Mutating a minibinder against an SRPBCC family protein

The starting design was a helical minibinder of 86 residues, set against an SRPBCC family protein from Actinomycetes, possibly a single domain of it.

Target sequence: MTTYHAEKRINHDVTDAFAYLADPANLPEYFPRITSARQVGPDRVQTSAVVDTDGDGDTERVSGEAWFHTDEAKHEITWGSPEHRDYHGSLTVTRGGGESTLLSLQIDAADDHPGIQEALDEALESIAQHLATHSAG

Starting binder: NNLEEEEARLRAWRLYLLFLLFDMSRLSAKFEKLVKNAKTEEDRKQVRRVAKIMVGFLREGIPIAPPEQAEFLRKMAEEIKKKAAQ

A model of the two together, with the target as the first chain:
């Protein structure tokens, strides 16, 4: 198990950022490979993607479930495989000083692949760009 | 352009890698369980279906991956097909 960590400071209200990121229905907005996501239990989210399983141009919808938990007191979102054996991750959304927000992302993965660190940095950039277009409520 | 196109491909690869990590880990655990517990032809049919889904996800990544990563994805896909044929 290898731990990867990334941080990014953004100019966005901390409460609004947490509320947006804690809602699994918003996952497709910054993870475009996920076509839909919704809560199906207290700590369970159902996600969908489309894939061309035979390589013939016809796609099919594939669904899965993930463990997904939010902690409002800690401003922490955690997720992982249902058995918590292959990966898990956490995102904290905290005050960064003044009116800024600090996003802190950690992933523990069973497999070490080149480029995971850069991918975490890109994920935070994608989240930040998407939050910048999202109206503060 | 060629620089902008290459940068866009690299960003697509990085986001695909996170998607692969999340979804393939889940499917890999399910696949291993299905292979271990397969006793009937219906079980083996489900093993083959999950294998096709996993290979499909890997196939989508190969065109955008850096060369060394594309080779890794191809090898992983062949290994999955081999296990499903047992």
């Amino acid at each position: 198990m290898t731990t990867y960590h990334a941080e990014k400071r953004i100019n966005h209200d901390v409460t609004d950022a947490f509320a947006y990121l804690a809602d699994p229905a918003n996952l497709p907005e910054y993870f475009p490979r996920i076509t839909s996501a919704r809560q199906v239990g207290p700590d369970r989210v159902q996600t969908s993607a489309v894939v061309d399983t035979d390589g013939d141009g016809d796609t099919e919808r594939v669904s899965g479930e993930a463990w997904f938990h939010t902690d409002e007191a800690k401003h922490e979102i955690t997720w992982g495989s249902p058995e918590h054996r292959d990966y898990h991750g956490s995102l904290t959304v905290t005050r960064g000083g003044g009116e800024s927000t600090l996003l802190s992302l950690q992933i523990d993965a069973a497999d070490d692949h080149p480029g995971i660190q850069e991918a975490l940095d890109e994920a935070l950039e994608s989240i930040a760009q998407h939050l910048a277009t999202h109206s503060a409520g | 352009n060629n620089l902008e196109e290459e940068e866009a491909r690299l960003r697509a690869w990085r986001l695909y890698l996170l998607f692969l990590l999340f979804d393939m880990s889940r499917l890999s655990a399910k696949f291993e369980k299905l292979v271990k517990n397969a006793k009937t032809e219906e079980d083996r049919k489900q093993v083959r279906r999950v294998a096709k889904i996993m290979v499909g996800f890997l196939r989508e990544g190969i065109p955008i991956a850096p060369p060394e990563q594309a080779e890794f994805l191809r090898k992983m896909a062949e290994e999955i097909k081999k296990k499903a044929a047992q």

The binder's first helix ran from the target's helical Glu122, past its loop residues Phe31 and Ile34, to its strand residues Trp79 and Tyr87. The second helix lay against the target's Ala49, Val51 and Val62, with salt bridges nearby. All structures and binding outcomes here were computational estimates, and none was measured.

1. The first mutant combined R26I, in helix 1, with R49Q, in helix 2. Arg26 had touched the target's Pro82, and Arg49 had paired with the target's Glu60. It came out behind the starting design in the prediction. Its placement was uncertain, so the lost charge pair was only a possible cause.

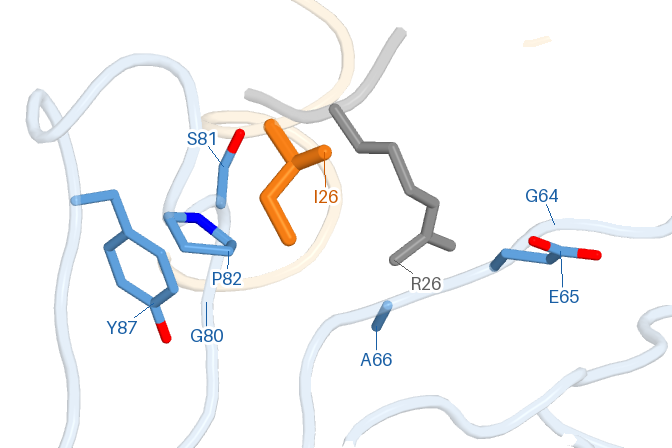
R26I near target Glu65, Pro82 and Tyr87, with the old side chain gray, the new one orange and target residues blue. Only one of the repeated predictions is pictured each time, with dashes for its possible hydrogen bonds; a bond that most other predictions lack is treated as absent in the text.

2. F22L and A29P both altered helix 1. Phe22 had rested on the target's Trp79, Tyr87 and Ile107, while Ala29 grazed its Asp86. Predicted binding was weaker, and no reliable pose emerged. Losing an aromatic ring or distorting the helix with proline could each have been responsible.

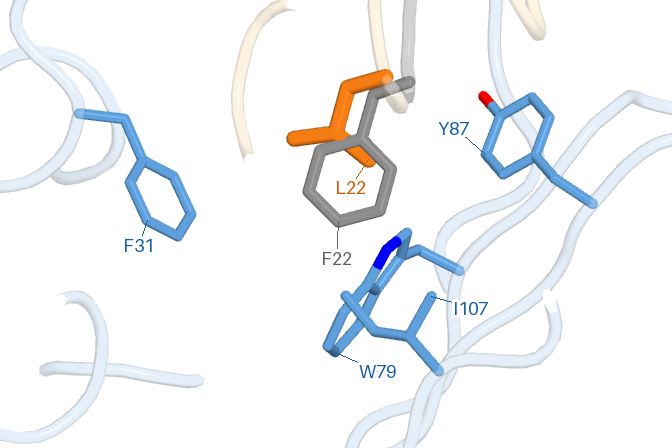
F22L beside target Phe31, Trp79, Tyr87 and Ile107.

3. L17W came with D23F, again in helix 1. Leu17 had touched the target's His113, Gly115 and Ile116, whereas Asp23 had no steady partner. The mutant came out far ahead in the prediction and became the current lead. Trp17 kept those contacts and hydrogen-bonded to the backbone of target Pro114, while Phe23 reached target Ile34, Ala49 and Val62. The binder's Arg14 also gained a salt bridge to target Glu122. A ring probably suited the greasy patch at position 23 better than a carboxylate, though neither mutation was tested alone.

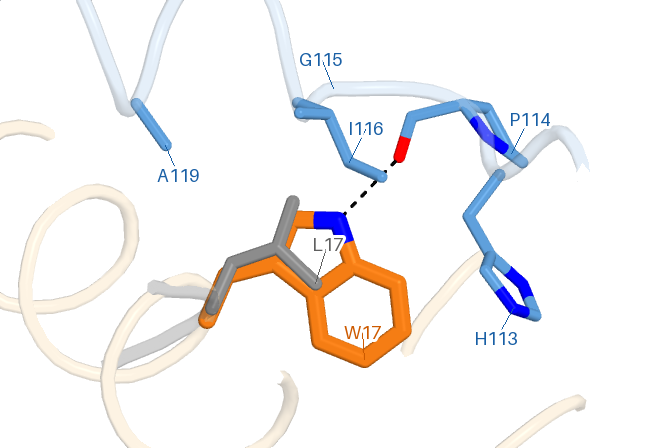
L17W beside target His113, Pro114, Gly115 and Ile116.

4. L21P and S25M changed the middle of helix 1. Leu21 had brushed the target's Tyr87, Ile107 and Ile116, and Ser25 had met its Asp86 and Tyr87. The pair was computed to be highly unfavorable. The binder could not be placed reliably; proline may have broken the helix, or methionine crowded the interface.

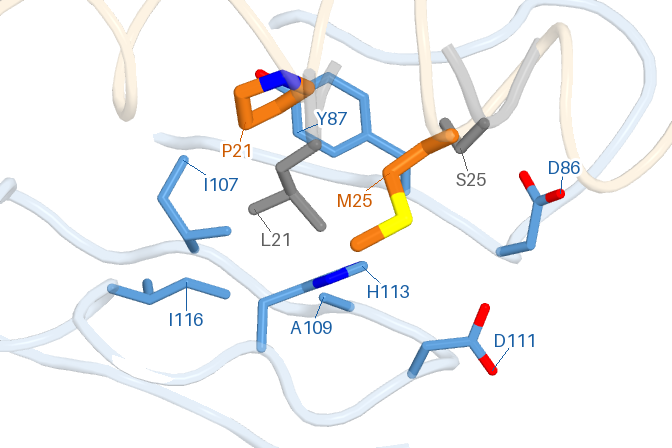
L21P and S25M near target Asp86, Tyr87, Ile107 and Ile116.

5. F23M replaced the ring against the target's Ile34, Ala49 and Val62, and I53N replaced a helix 2 residue touching its Thr53, Glu60 and Val62. This mutant underperformed badly in silico. No trustworthy pose resulted, but both mutations plausibly thinned the hydrophobic cover over target Val62.

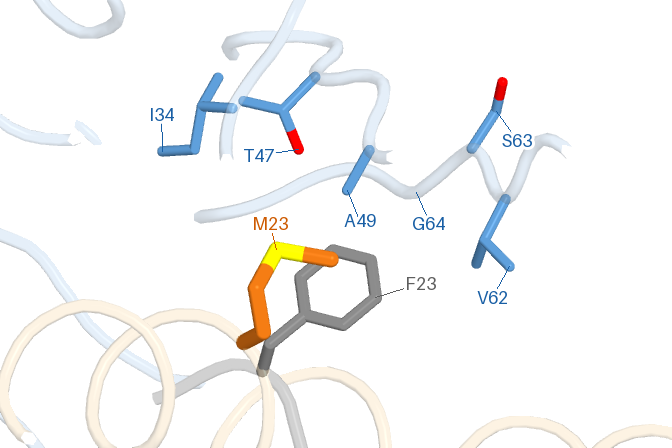
F23M beside target Ile34, Ala49 and Val62.

6. L15I, F57V and Q69N spanned all three helices. Leu15 had contacted target Phe31, Glu122 and Ala123; Phe57 had covered target Arg33, Ala49, Val51 and Val62; and Gln69 had hydrogen-bonded to the backbone of target Pro114. Predicted binding was much weaker, with the geometry unresolved. Shorter reach at positions 57 and 69, or the poorer helix formation of beta-branched residues, might have contributed.

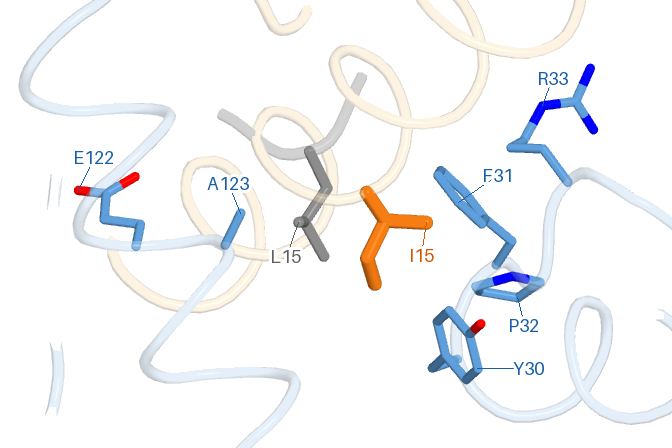
L15I near target Phe31, Glu122 and Ala123.

7. R11N was paired with I53V. Arg11, in helix 1, had leaned on the target's Glu122, and Ile53 on its Thr53, Glu60 and Val62. The prediction put the mutant far behind the current lead and left its position uncertain. Both shorter side chains may have fallen short of their partners.

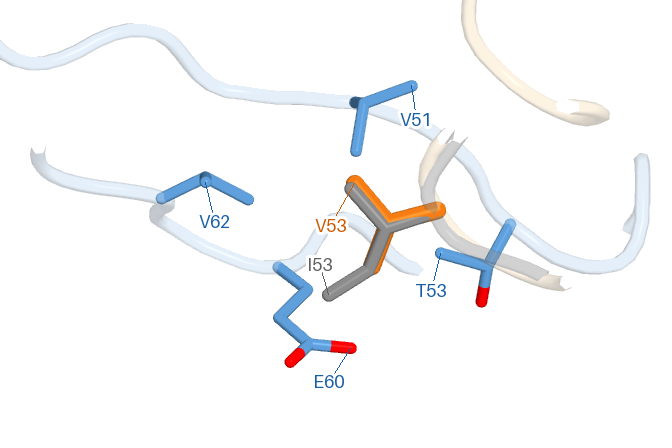
I53V, laid onto the earlier design's pose, near target Thr53, Glu60 and Val62.

8. R26Q was paired with I53L. In the current lead, Arg26 had touched target Pro82 and hydrogen-bonded to the backbone of target Glu65, while Ile53 met target Thr53, Glu60 and Val62. The mutant outperformed that lead in silico and replaced it. Gln26 kept the backbone bond, added a hydrogen bond to target Thr47 and lay along target Gly64 to Ala66. Leu53 retained target Glu60 and Val62, and the binder's Phe22 traded target Ile107 for Ile34, Thr47 and Ala66. The neutral amide seemed to fit these strands well, although leucine may have shared the credit.

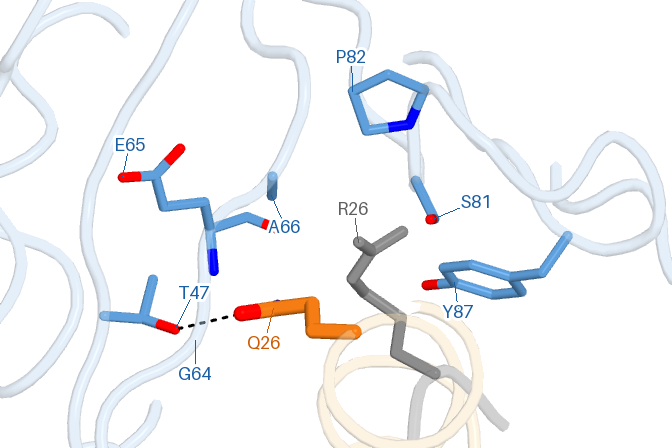
R26Q beside target Thr47, Gly64, Glu65 and Ala66.

9. Q26Y exchanged the amide bonded to the target's Thr47 and Glu65, while E60D shortened the helix 2 partner of the target's Arg33. The combination was computed to be strongly unfavorable. Without a dependable structure, lost hydrogen bonds and an overstretched salt bridge remained conjectures.

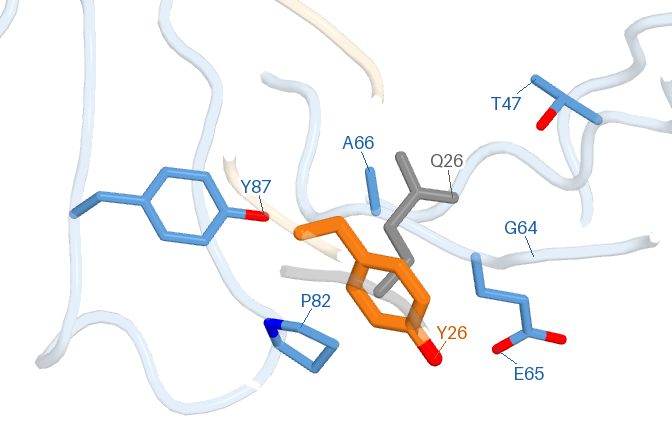
Q26Y near target Thr47, Glu65 and Pro82.

10. L18Y and E60Y introduced two tyrosines. Leu18, in helix 1, had nestled against the target's Phe31, Ala119 and Leu120, and the binder's Glu60 had paired with target Arg33. Predicted binding was far weaker, and the pose was unsettled. Burying a hydroxyl among nonpolar residues could have been costly, as could removing the salt bridge.

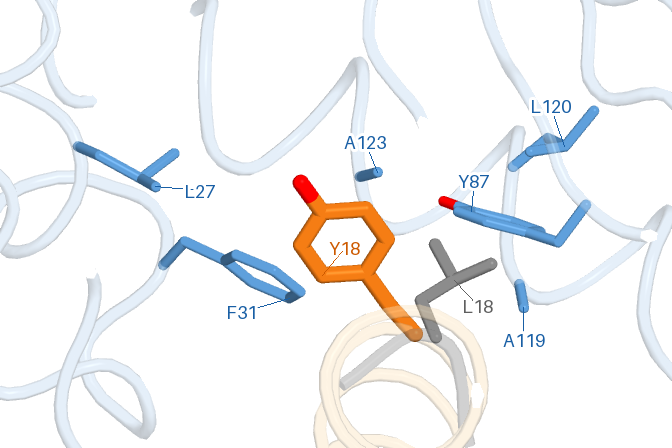
L18Y, laid onto the earlier design's pose, near target Phe31, Ala119 and Leu120.

11. F22M, A29K and R59Y came together. Phe22 had contacted target Ile34, Thr47, Ala66, Trp79 and Tyr87; Ala29 had touched and backbone-bonded to target His84; and Arg59, in helix 2, had skimmed target Thr53. The mutant fell far behind in the prediction. No clear arrangement emerged, leaving the lost ring a plausible but unproven cause.

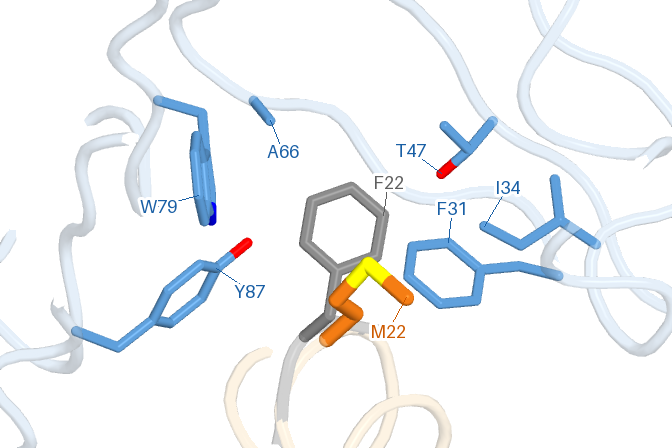
F22M among target Ile34, Thr47, Trp79 and Tyr87.

12. L18W, R49H and F72Y altered one residue in each helix. Leu18 had touched target Phe31, Ala119 and Leu120, Arg49 by then lacked a steady partner, and Phe72 had grazed target His113. The set was computed to be favorable, making this mutant the current lead. Trp18 kept leucine's partners and added target Trp79, Leu105, Ile107 and Ala123. His49 hydrogen-bonded to target Glu60, and Tyr72 settled against target His113. The indole probably filled spare hydrophobic space between the target's helix and strands, but its contribution was not isolated.

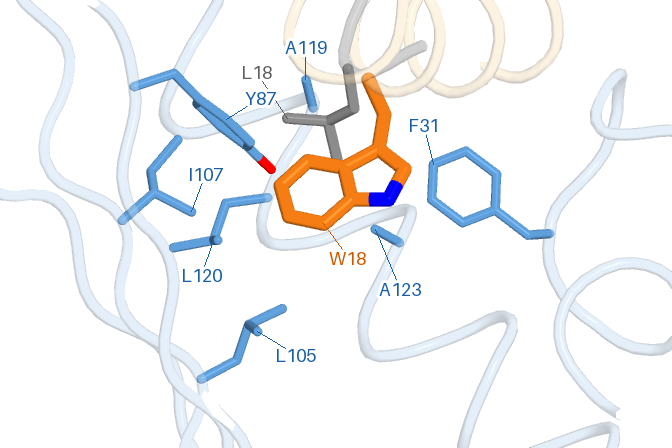
L18W among target Phe31, Leu105, Ile107 and Leu120.

13. Q26Y returned, now with Y72E. Gln26 had hydrogen-bonded to the target's Thr47 and Glu65, and Tyr72 had rested on its His113. In silico, the mutant greatly underperformed. Tyr26 still touched target Gly64 and Glu65 but made neither bond, Glu72 found no steady partner, and the binder's Trp17 lost target His113. Both sites probably suffered.

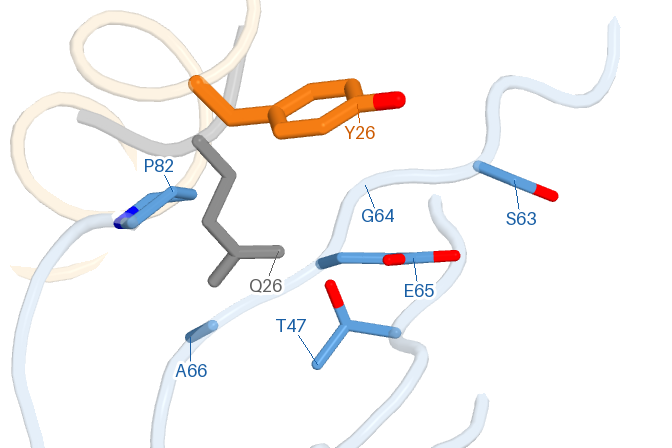
Q26Y beside target Thr47, Gly64 and Glu65.

14. F23L and Q26N trimmed neighboring side chains on helix 1. Phe23 had covered the target's Thr47, Ser48, Ala49 and Val62, and Gln26 had bridged its Thr47 and Glu65. Predicted binding was much weaker. Leu23 reached only target Val62 and Ser63, while Asn26 kept the backbone bond to target Glu65 but missed Thr47. Both seemed too short to span the two strands.

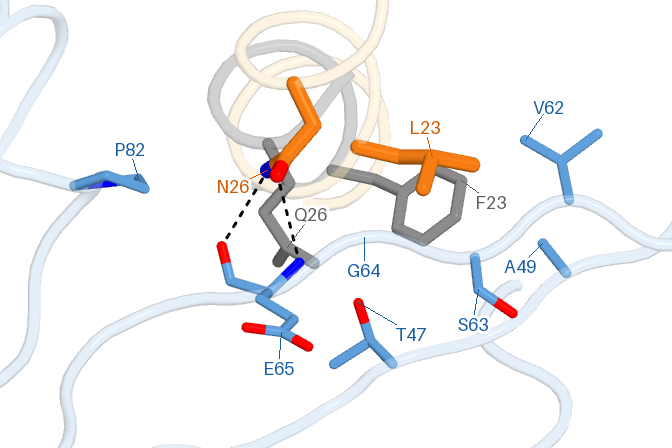
F23L and Q26N near target Thr47, Ala49, Val62 and Glu65.

15. F19Y and F22V changed two helix 1 rings. Phe19 had touched the target's Phe31, Arg33, Ile34 and Ala49, and Phe22 a cluster including its Trp79 and Tyr87. The mutant came out far behind in the prediction. Tyr19 gained a hydrogen bond to the backbone of target Val50 but left Phe31 and Ile34, and Val22 held only target Thr47. The new bond apparently could not repay the lost packing.

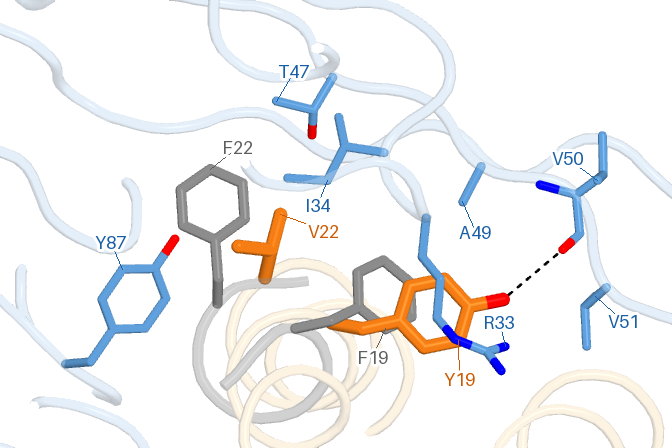
F19Y and F22V near target Arg33, Thr47, Val50 and Tyr87.

16. R11F came with the reversion H49R. Arg11 had lain against the target's Glu122, and His49 had hydrogen-bonded to its Glu60. The pair was computed to be very unfavorable. Phe11 still touched target Glu122 and Arg49 formed a salt bridge with target Glu60, but the binder's Arg14 lost its bridge to Glu122. Less positive charge near that glutamate may have mattered, though the contacts hardly explained so large a drop.

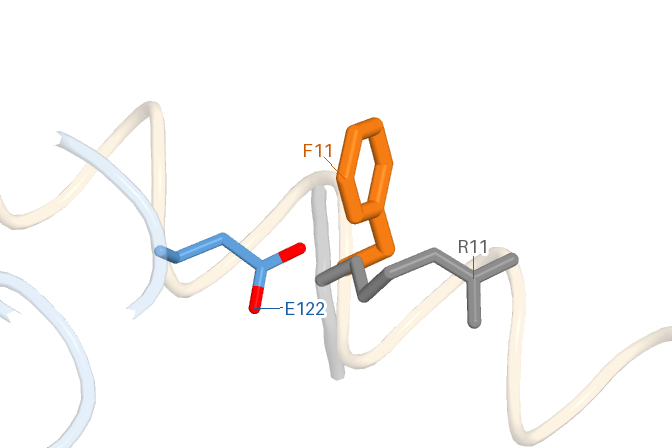
R11F beside target Glu122.

17. F22V and F23M replaced adjacent rings, the first seated among the target's Phe31, Trp79 and Tyr87, the second across its Thr47 to Ala49 and Val62. The mutant underperformed severely in silico. Val22 only grazed target Tyr87, and Met23 only brushed target Val62, suggesting that neither could replace a broad aromatic face.

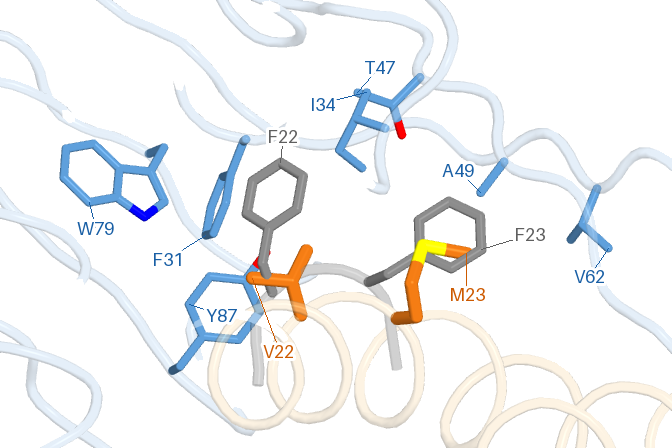
F22V and F23M near target Ala49, Val62, Trp79 and Tyr87.

18. F19L was combined with Y72K. Phe19 had contacted the target's Phe31, Arg33, Ile34 and Ala49, and Tyr72 its His113. Predicted binding was far weaker than for the current lead. Leu19 kept only target Arg33, Lys72 had no lasting contact, and the binder's Trp18 lost target Trp79. Removing the rings probably loosened the neighboring packing too.

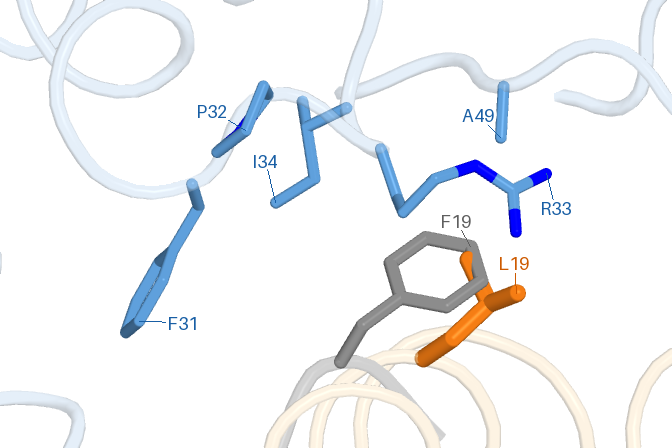
F19L beside target Phe31, Arg33, Ile34 and Ala49.

The best design overall was mutant 12, which carried L17W, L18W, D23F, R26Q, R49H, I53L and F72Y. It came out far ahead of the start in the prediction, with a confidently modelled interface.

Final binder: NNLEEEEARLRAWRLYWWFLLFFMSQLSAKFEKLVKNAKTEEDRKQVRHVAKLMVGFLREGIPIAPPEQAEYLRKMAEEIKKKAAQ

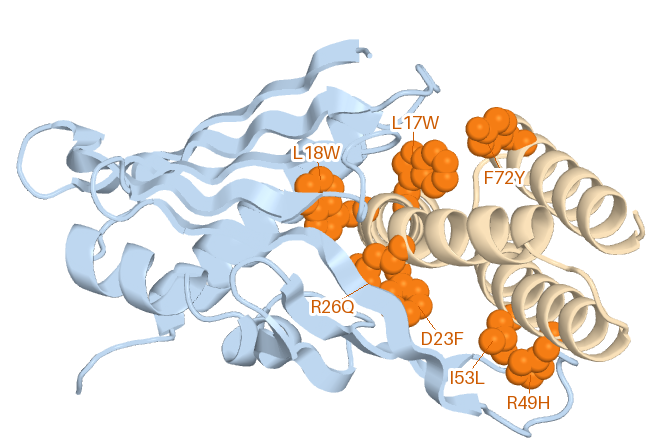
The whole final complex, with the target pale blue, the binder pale orange and side chains that differ from the start as orange spheres.

The predictions favored an aromatic face on the binder's first helix: Trp17 by the target's His113 loop, Trp18 between its helix and strands, Phe19 at its Phe31 and Ile34, Phe22 against its Trp79 and Tyr87, and Phe23 over its Ala49 and Val62. Beside these, they favored glutamine at position 26, long enough to hydrogen-bond to both target Thr47 and the Glu65 backbone. In support, the binder's Leu53 and Phe57 covered target Val62, and its Tyr72 met target His113. Polar partners completed the interface, with binder Arg11 and Arg14 at target Glu122, binder His49 at target Glu60, and binder Glu60 at target Arg33.

Because mutations always came in groups, these preferences were inferences. The predictions disfavored mutants that shrank the rings at binder positions 19, 22 or 23, put proline in helix 1, shortened position 53, replaced Gln26 with tyrosine or asparagine, gave up Arg11 or Glu60, or placed a charge at position 72.